Mutating a nanobody against an S1 motif domain

Our target is the S1 motif domain of the ribonuclease E/G-like protein from Porphyra purpurea: SDIYLGTVDKIFSGINAAFVDLGKNEYSGFIHISDTGPLKKKYYINNITNILTIRQKILVQIIKEPTLNKGPRLTANITLSGR

Our starting nanobody, numbered sequentially along its chain, is: QVQLVESGGALVQPGGSLRLSCAASGFTEYIQEVRWYRQAPGKEREWVAAIDYNHNIITYEDSVKGRFTISRDDARNTVYLQMNSLKPEDTAVYYCAAETLYFDEEDDDYDKSDHWGQGTQVTVSS

Computed backbone of the complex, before any changes:
């Protein structure tokens, strides 16, 4: 349940997603609009460019661990251990 | 869609130099990595060099290290392969491939797919 203060690095508007830089010696993570619920002003917002901007700092959690070919999948829906 | 066009292949003498270009068009902002491959007649296509767009990491196959240099020009959406000290064993069709990002809605996850150019012939001969 690793939690990071990440920096939005690149936005891919055509697939409603972004890469988020997780810091030195860490790979970039991938966040899809479906995982940006807490960052939306209104739930009807359906375009990532209306939710995230380049260089924005966001709190994210890894929900799918990285592999040799992919960085981690991220969510802004933070879950703390033990709930 | 991403489309790739290689250019710069030619007949050159041993010890000569060439610069290959891989020009990308279409949805180029989705490119994650560009790789150069080559294929000599009757042989398997082999990897030559790569440049990762996310971290700008450059890697080379051992036999070309020190002789070939990969670089990119984002303004022209073009990746170059500078080939120096060419040898007859470098004779091949050179291909570039772009690994592009897409979201697979069925798997609810991102994935990557390759787009290939048509190739450009490099011949190193006396």
């Amino acid at each position: 349940s690793d939690i990071y203060l990440g920096t939005v690095d690149k936005i891919f508007s055509g697939i409603n997603a972004a890469f988020v830089d997780l810091g030195k010696n860490e790979y970039s993570g991938f966040i899809h609009i479906s995982d940006t619920g807490p960052l939306k002003k209104k739930y009807y917002i359906n375009n990532i460019t209306n939710i995230l901007t380049i260089r924005q700092k966001i709190l994210v959690q890894i929900i799918k661990e990285p592999t040799l070919n992919k960085g981690p999948r991220l969510t802004a829906n933070i879950t703390l251990s033990g709930r | 869609q991403v489309q790739l066009v290689e250019s710069g292949g030619a007949l050159v003498q041993p010890g000569g130099s060439l610069r290959l270009s891989c020009a990308a068009s279409g949805f180029t902002e989705y490119i994650q990595e560009v790789r150069w491959y080559r294929q000599a007649p009757g042989k398997e296509r082999e990897w030559v060099a790569a440049i990762d767009y996310n971290h700008n990491i450059i890697t080379y196959e051992d036999s070309v290290k020190g002789r070939f240099t990969i670089s990119r020009d984002d303004a022209r959406n073009t990746v170059y392969l500078q080939m120096n000290s060419l040898k007859p064993e470098d004779t091949a069709v050179y291909y570039c491939a772009a690994e592009t990002l897409y979201f697979d809605e069925e798997d609810d996850d991102y994935d990557k797919s390759d787009h290939w150019g048509q190739g450009t012939q490099v011949t190193v001969s006396s």

Every structure and binding effect here is predicted by computation, and none is measured in a laboratory.

We begin with F103K/D108E/Y110Q/K112Y, and predicted affinity falls below that of the starting design, which remains our reference. All four mutations lie in CDR3. Originally, F103 and Y110 rest against the target's F30, D108 forms a salt bridge with its R73, and K112 hydrogen-bonds to its N69 backbone. The variant cannot be placed reliably, so lost aromatic packing is only a plausible cause.

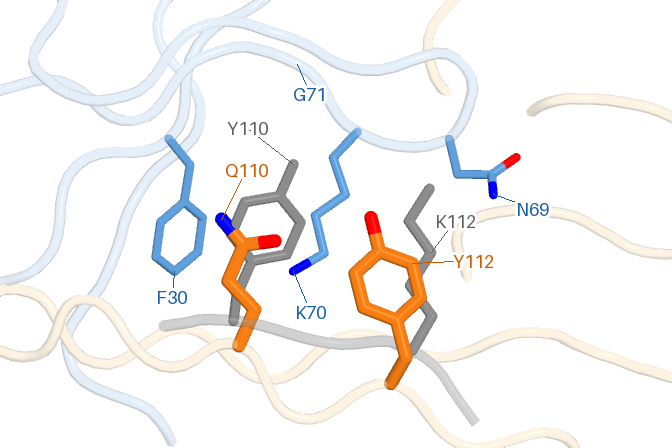
Y110Q/K112Y overlaid on the earlier pose, with old side chains gray, new ones orange, and target F30, N69, K70 and G71 blue. Only one of the repeated predictions is pictured each time, with dashes for its possible hydrogen bonds; some don't hold up in repeat predictions, and the text doesn't count them.

Next comes N54I in CDR2, which is predicted to boost binding. The asparagine touches only the target's F19, whereas isoleucine also reaches K10 and F12. A branched hydrocarbon probably suits these aromatic rings better than a polar amide does. Next door, the binder's H55 gains a hydrogen bond to target S28. This becomes the reference.

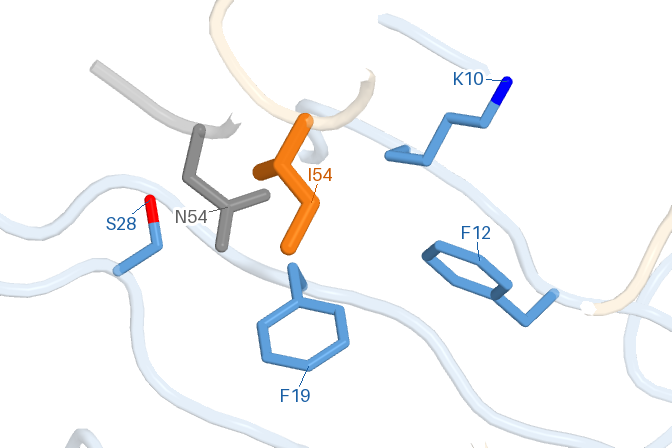
N54I beside target K10, F12, F19 and S28.

With D108L in CDR3, predicted affinity is about unchanged. Leucine gives up the salt bridge to target R73 but keeps the backbone hydrogen bond, and the binder's D107 gains a backbone bond to the same arginine. The charge therefore seems dispensable, though the mutation is not carried forward.

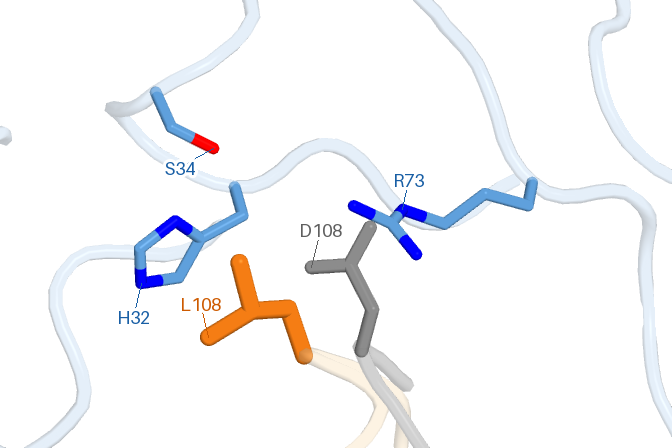
D108L near target H32, S34 and R73.

Now take Q32L/H55K/D111E/K112L: predicted affinity rises. In CDR1, L32 adds target F19 to the glutamine's contact with F12. In CDR2, the histidine's bond to target S28 gives way to lysine salt bridges with target D9 and D21. In CDR3, position 111 goes from no lasting contact to grazing target K70, and L112 leans on that lysine in place of the old bond to target N69. Charge pairing and nonpolar packing may both help, but we cannot separate them. All four enter the reference.

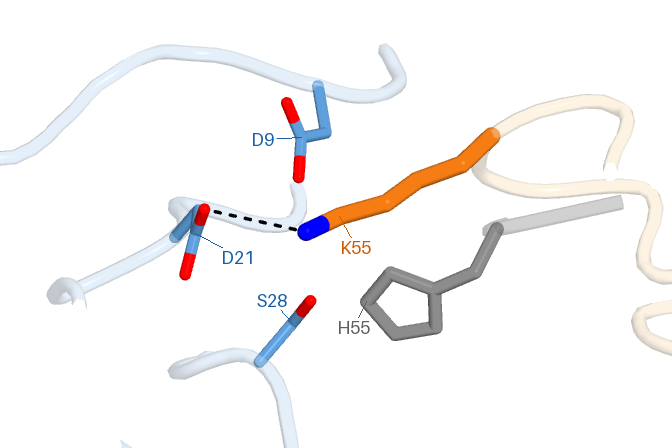
H55K with target D9, D21 and S28.

L101R is predicted to diminish binding greatly, so we keep the leucine. It sits in CDR3, against the target's F12 and F19. The arginine variant has no dependable pose, but the likely difficulty is burying a charge on that nonpolar surface.

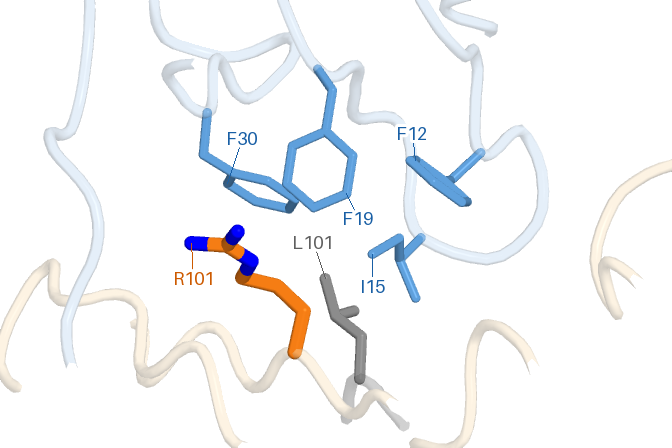
L101R among target F12, I15, F19 and F30.

For L32Y/I54D/Y110I/E111W, the predicted effect is strongly negative. In the reference, L32, I54 and Y110 all meet target F19, while E111 only brushes target K70. Changing size, charge and shape around one ring may disrupt the fit, although the new arrangement is too uncertain to inspect. The reference stands.

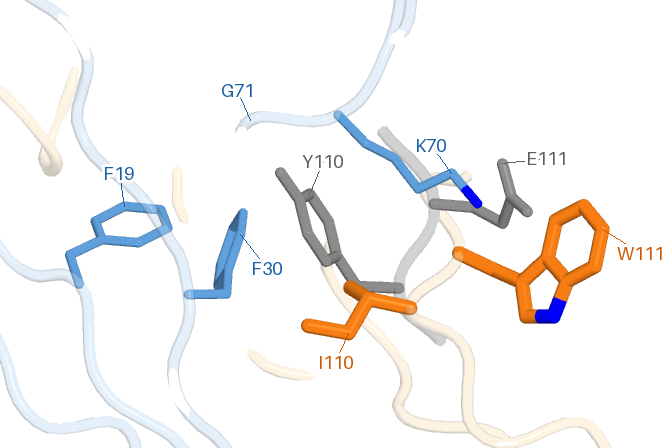
Y110I/E111W beside target F19, F30, K70 and G71.

When we try I54V/Y110A, predicted affinity decreases sharply, and neither mutation is kept. Both shrink side chains that touch target F19, and alanine also removes the ring lying against target F30 and K70. Lost packing is a reasonable guess, with no trustworthy model of the variant to confirm it.

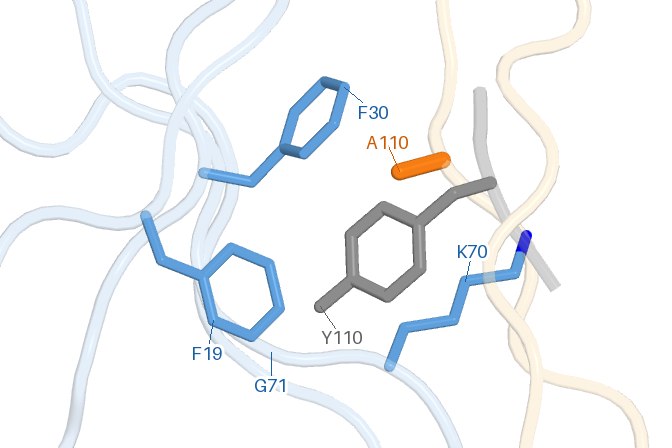
Y110A with target F19, F30, K70 and G71.

The CDR3 pair E99K/D108L is predicted to boost binding. K99 just reaches target Y27, where the glutamate has no stable partner. L108 loses the salt bridge to target R73 and retains the backbone bond, this time also resting on target H32. Since D108L alone is neutral in an earlier background, the gain may come from E99K, the combination or the changed surroundings. We carry both forward.

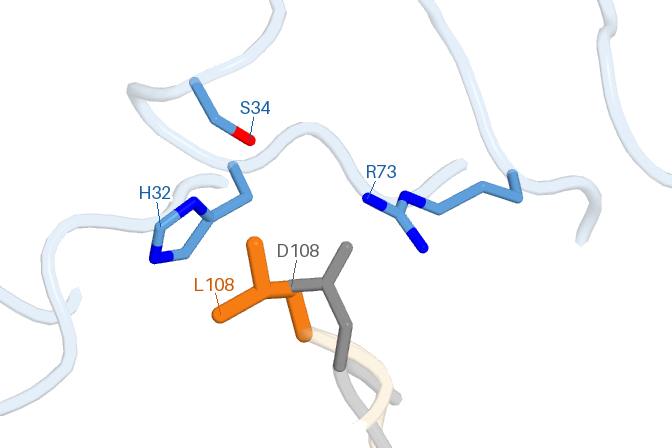
D108L alongside target H32, S34 and R73.

With Y30M/I54F/D109E/Y110V, predicted affinity falls steeply. The original residues span the site: Y30 covers target F12 and I15, I54 meets target D9 and F19, D109 pairs with target K64 and K70, and Y110 lies on target F19 and F30. No credible pose emerges, so we cannot apportion the loss, and the reference holds.

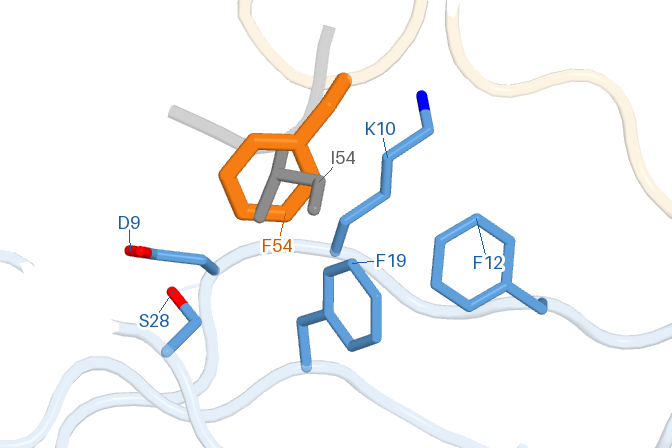
I54F near target D9, K10, F12, F19 and S28.

What about Y110F alone? It is predicted to diminish binding severely. Only a hydroxyl goes, yet the modelled binder shifts. The ring leaves target F19 and K70 for A17, I31, H32 and R73, staying on F30. Meanwhile the binder's L32 and L101 lose target F19, and its F103 loses target F30. Tyrosine apparently helps set the position of the whole interface, perhaps because its polar tip disfavors the other site. We keep it.

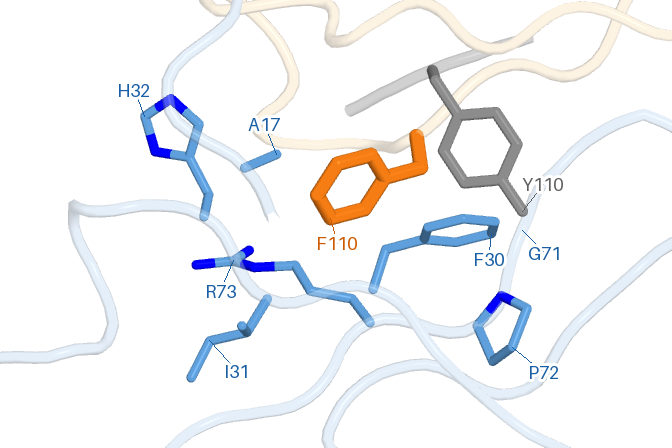
Y110F among target A17, F30, I31, H32, G71 and R73.

Turning to Y53L in CDR2, predicted affinity increases. The tyrosine only skims target K10, and leucine makes no lasting contact at all. Elsewhere, the binder's Y110 recovers a hydrogen bond to the target's G71 backbone, but the local contacts do not explain the gain. Y53L joins the reference.

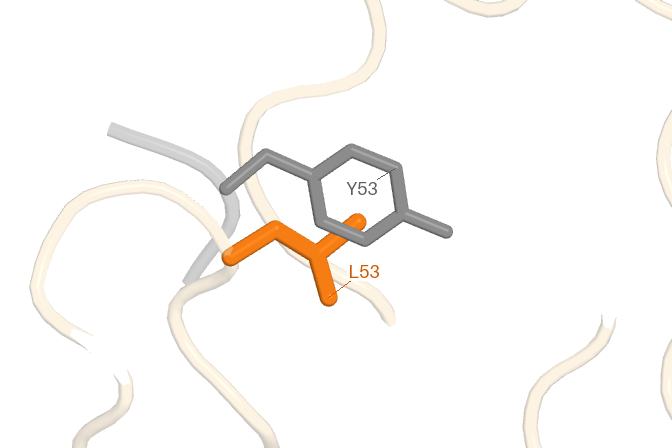
Y53L, with no target residue close enough to draw.

In CDR1, Y30I has a strongly negative predicted effect and is dropped. Isoleucine touches target F12 and I15, just as tyrosine does. Farther away, however, the binder's L101, D107 and L112 lose contacts with target F12, R73 and N69 respectively, although its D109 gains a salt bridge to R73. The broad ring may help seat the binder as a whole.

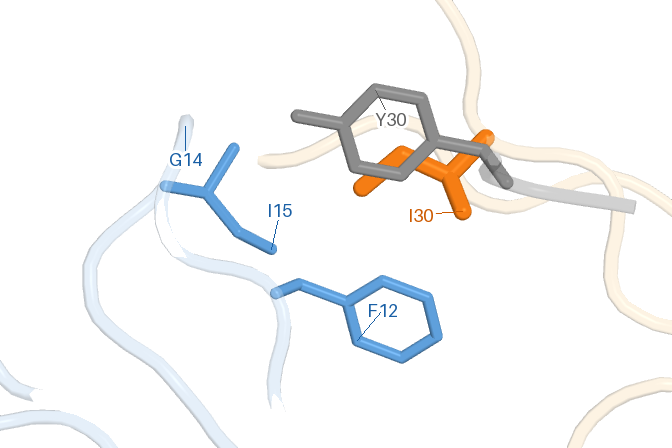
Y30I beside target F12, G14 and I15.

Our next trial is E29R/K55T/D109I/Y110F, and predicted affinity decreases greatly. R29 loses the glutamate's faint contacts, T55 gives up the bonds to target D9, D21 and S28, and I109 merely touches target K64 and K70, where aspartate forms salt bridges. F110 again moves toward target H32 as the pose shifts. Y110F could account for much of this, so the cost of the lost charges is unclear. Nothing is retained.

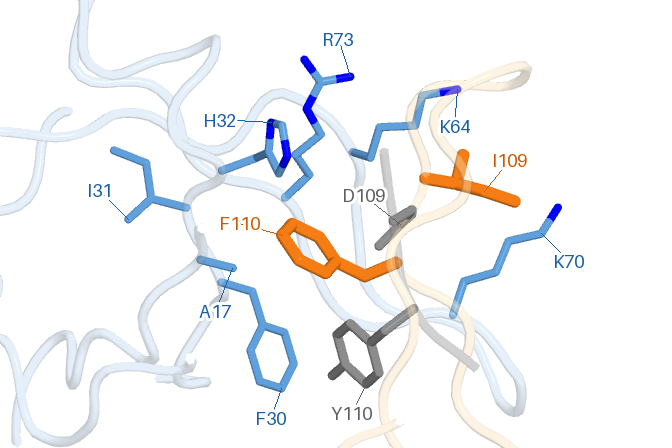
Y110F/D109I with target A17, F30, I31, H32, K64, K70 and R73.

K55H/L108G is predicted to diminish binding substantially, leaving the reference in place. Histidine offers just a hydrogen bond to target D9, where lysine pairs with both D9 and D21. Glycine preserves the backbone bond to target R73 but loses the contact with H32 and may loosen the loop. Either change could be responsible.

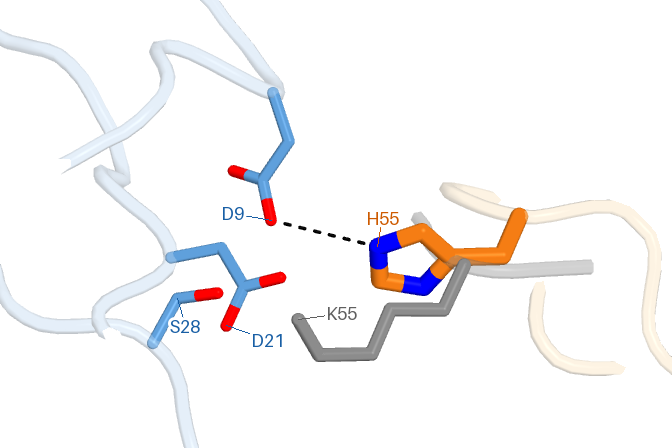
K55H near target D9, D21 and S28.

After E111W, predicted affinity stays roughly level. In the current reference this CDR3 glutamate forms a salt bridge with target K70, while tryptophan finds no stable partner. That bridge seems to add little, perhaps because the binder's D109 already pairs with the same lysine. E111 stays.

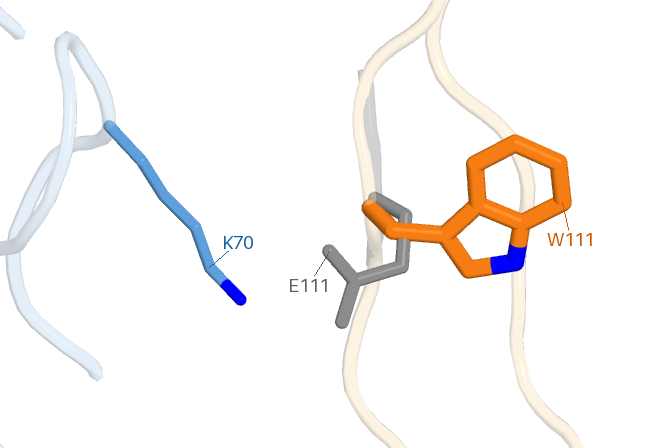
E111W beside target K70.

For L101I/F103L, the predicted effect is about neutral, and the reference is unchanged. I101 keeps target F12 and F19 and adds I15 and F30, while L103 meets the same target residues as the phenylalanine: I15, F30 and H32. At least in combination, these positions appear to accept other nonpolar shapes.

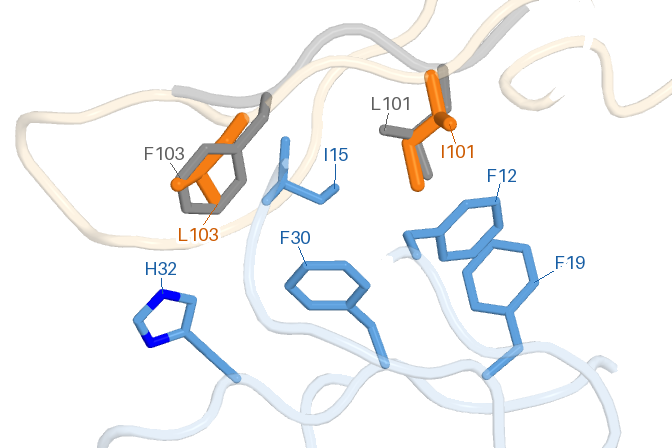
L101I/F103L among target F12, I15, F19, F30 and H32.

With E29S/N56G/I57P/E105D, predicted affinity falls, so we set it aside. Of the old residues, only E29 even grazes the target, at K10 and F12, and none of the replacements holds a contact. Direct contacts explain little here, though adjacent glycine and proline might alter the shape of CDR2.

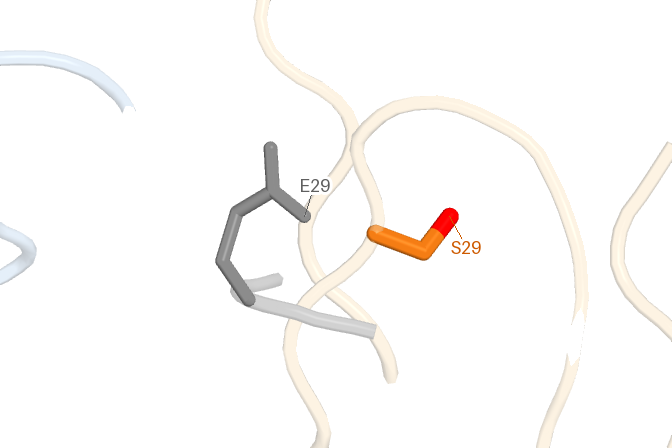
E29S with the old binder overlaid on the new pose and no target residue close enough to draw.

Y30H/I54Y is predicted to diminish binding and is not adopted. Histidine scarcely reaches target F12 and I15, which the tyrosine covers. Y54 adds target F19 to the isoleucine's contacts with D9 and K10, but its neighbor K55 loses the bond to target S28. Weaker packing at position 30 or crowding in CDR2 could contribute.

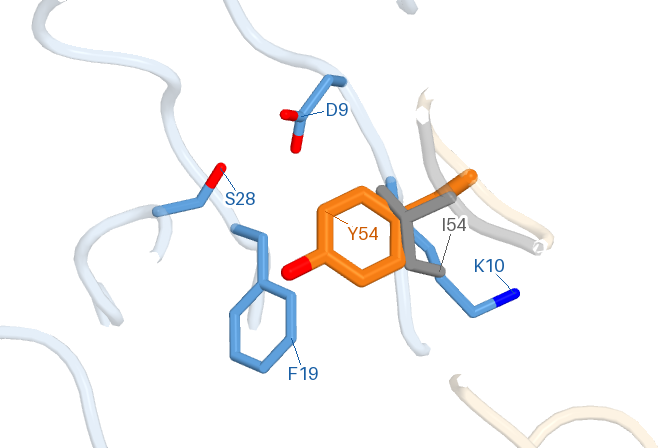
I54Y near target D9, K10, F19 and S28.

The best design therefore carries Q32L/Y53L/N54I/H55K/E99K/D108L/D111E/K112L, and its predicted affinity is far above that of the start. Its sequence is: QVQLVESGGALVQPGGSLRLSCAASGFTEYILEVRWYRQAPGKEREWVAAIDLIKNIITYEDSVKGRFTISRDDARNTVYLQMNSLKPEDTAVYYCAAKTLYFDEEDLDYELSDHWGQGTQVTVSS

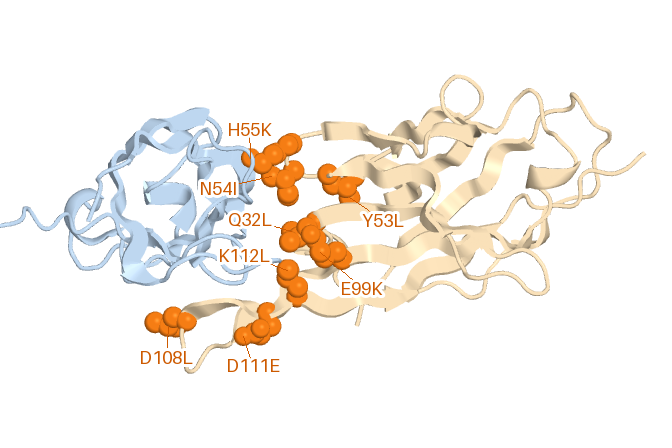
The final complex, with the target pale blue, the binder pale orange and side chains that differ from the start as orange spheres.

So what does this target want? The predictions favor nonpolar cover for its F12, I15, F19 and F30, supplied by the binder's Y30, L32, L101, F103 and Y110. They favor tyrosine specifically at 30 and 110, while 101 and 103 tolerate a joint swap to other hydrophobic residues. In CDR2, they prefer isoleucine to asparagine at 54 and, for unclear reasons, leucine to tyrosine at 53.

Around that core, the favored design sets a lysine at 55 against target D9 and D21, an aspartate at 109 against target K64 and K70, and the backbone of 107 and 108 against target R73. Salt bridges from binder positions 108 and 111 appear optional. The predictions argue against arginine at 101 and against replacing either key tyrosine, even with phenylalanine at 110. Less certainly, because those mutations come in groups, they also discourage removing the charge at 55 or putting glycine or proline into the binding loops.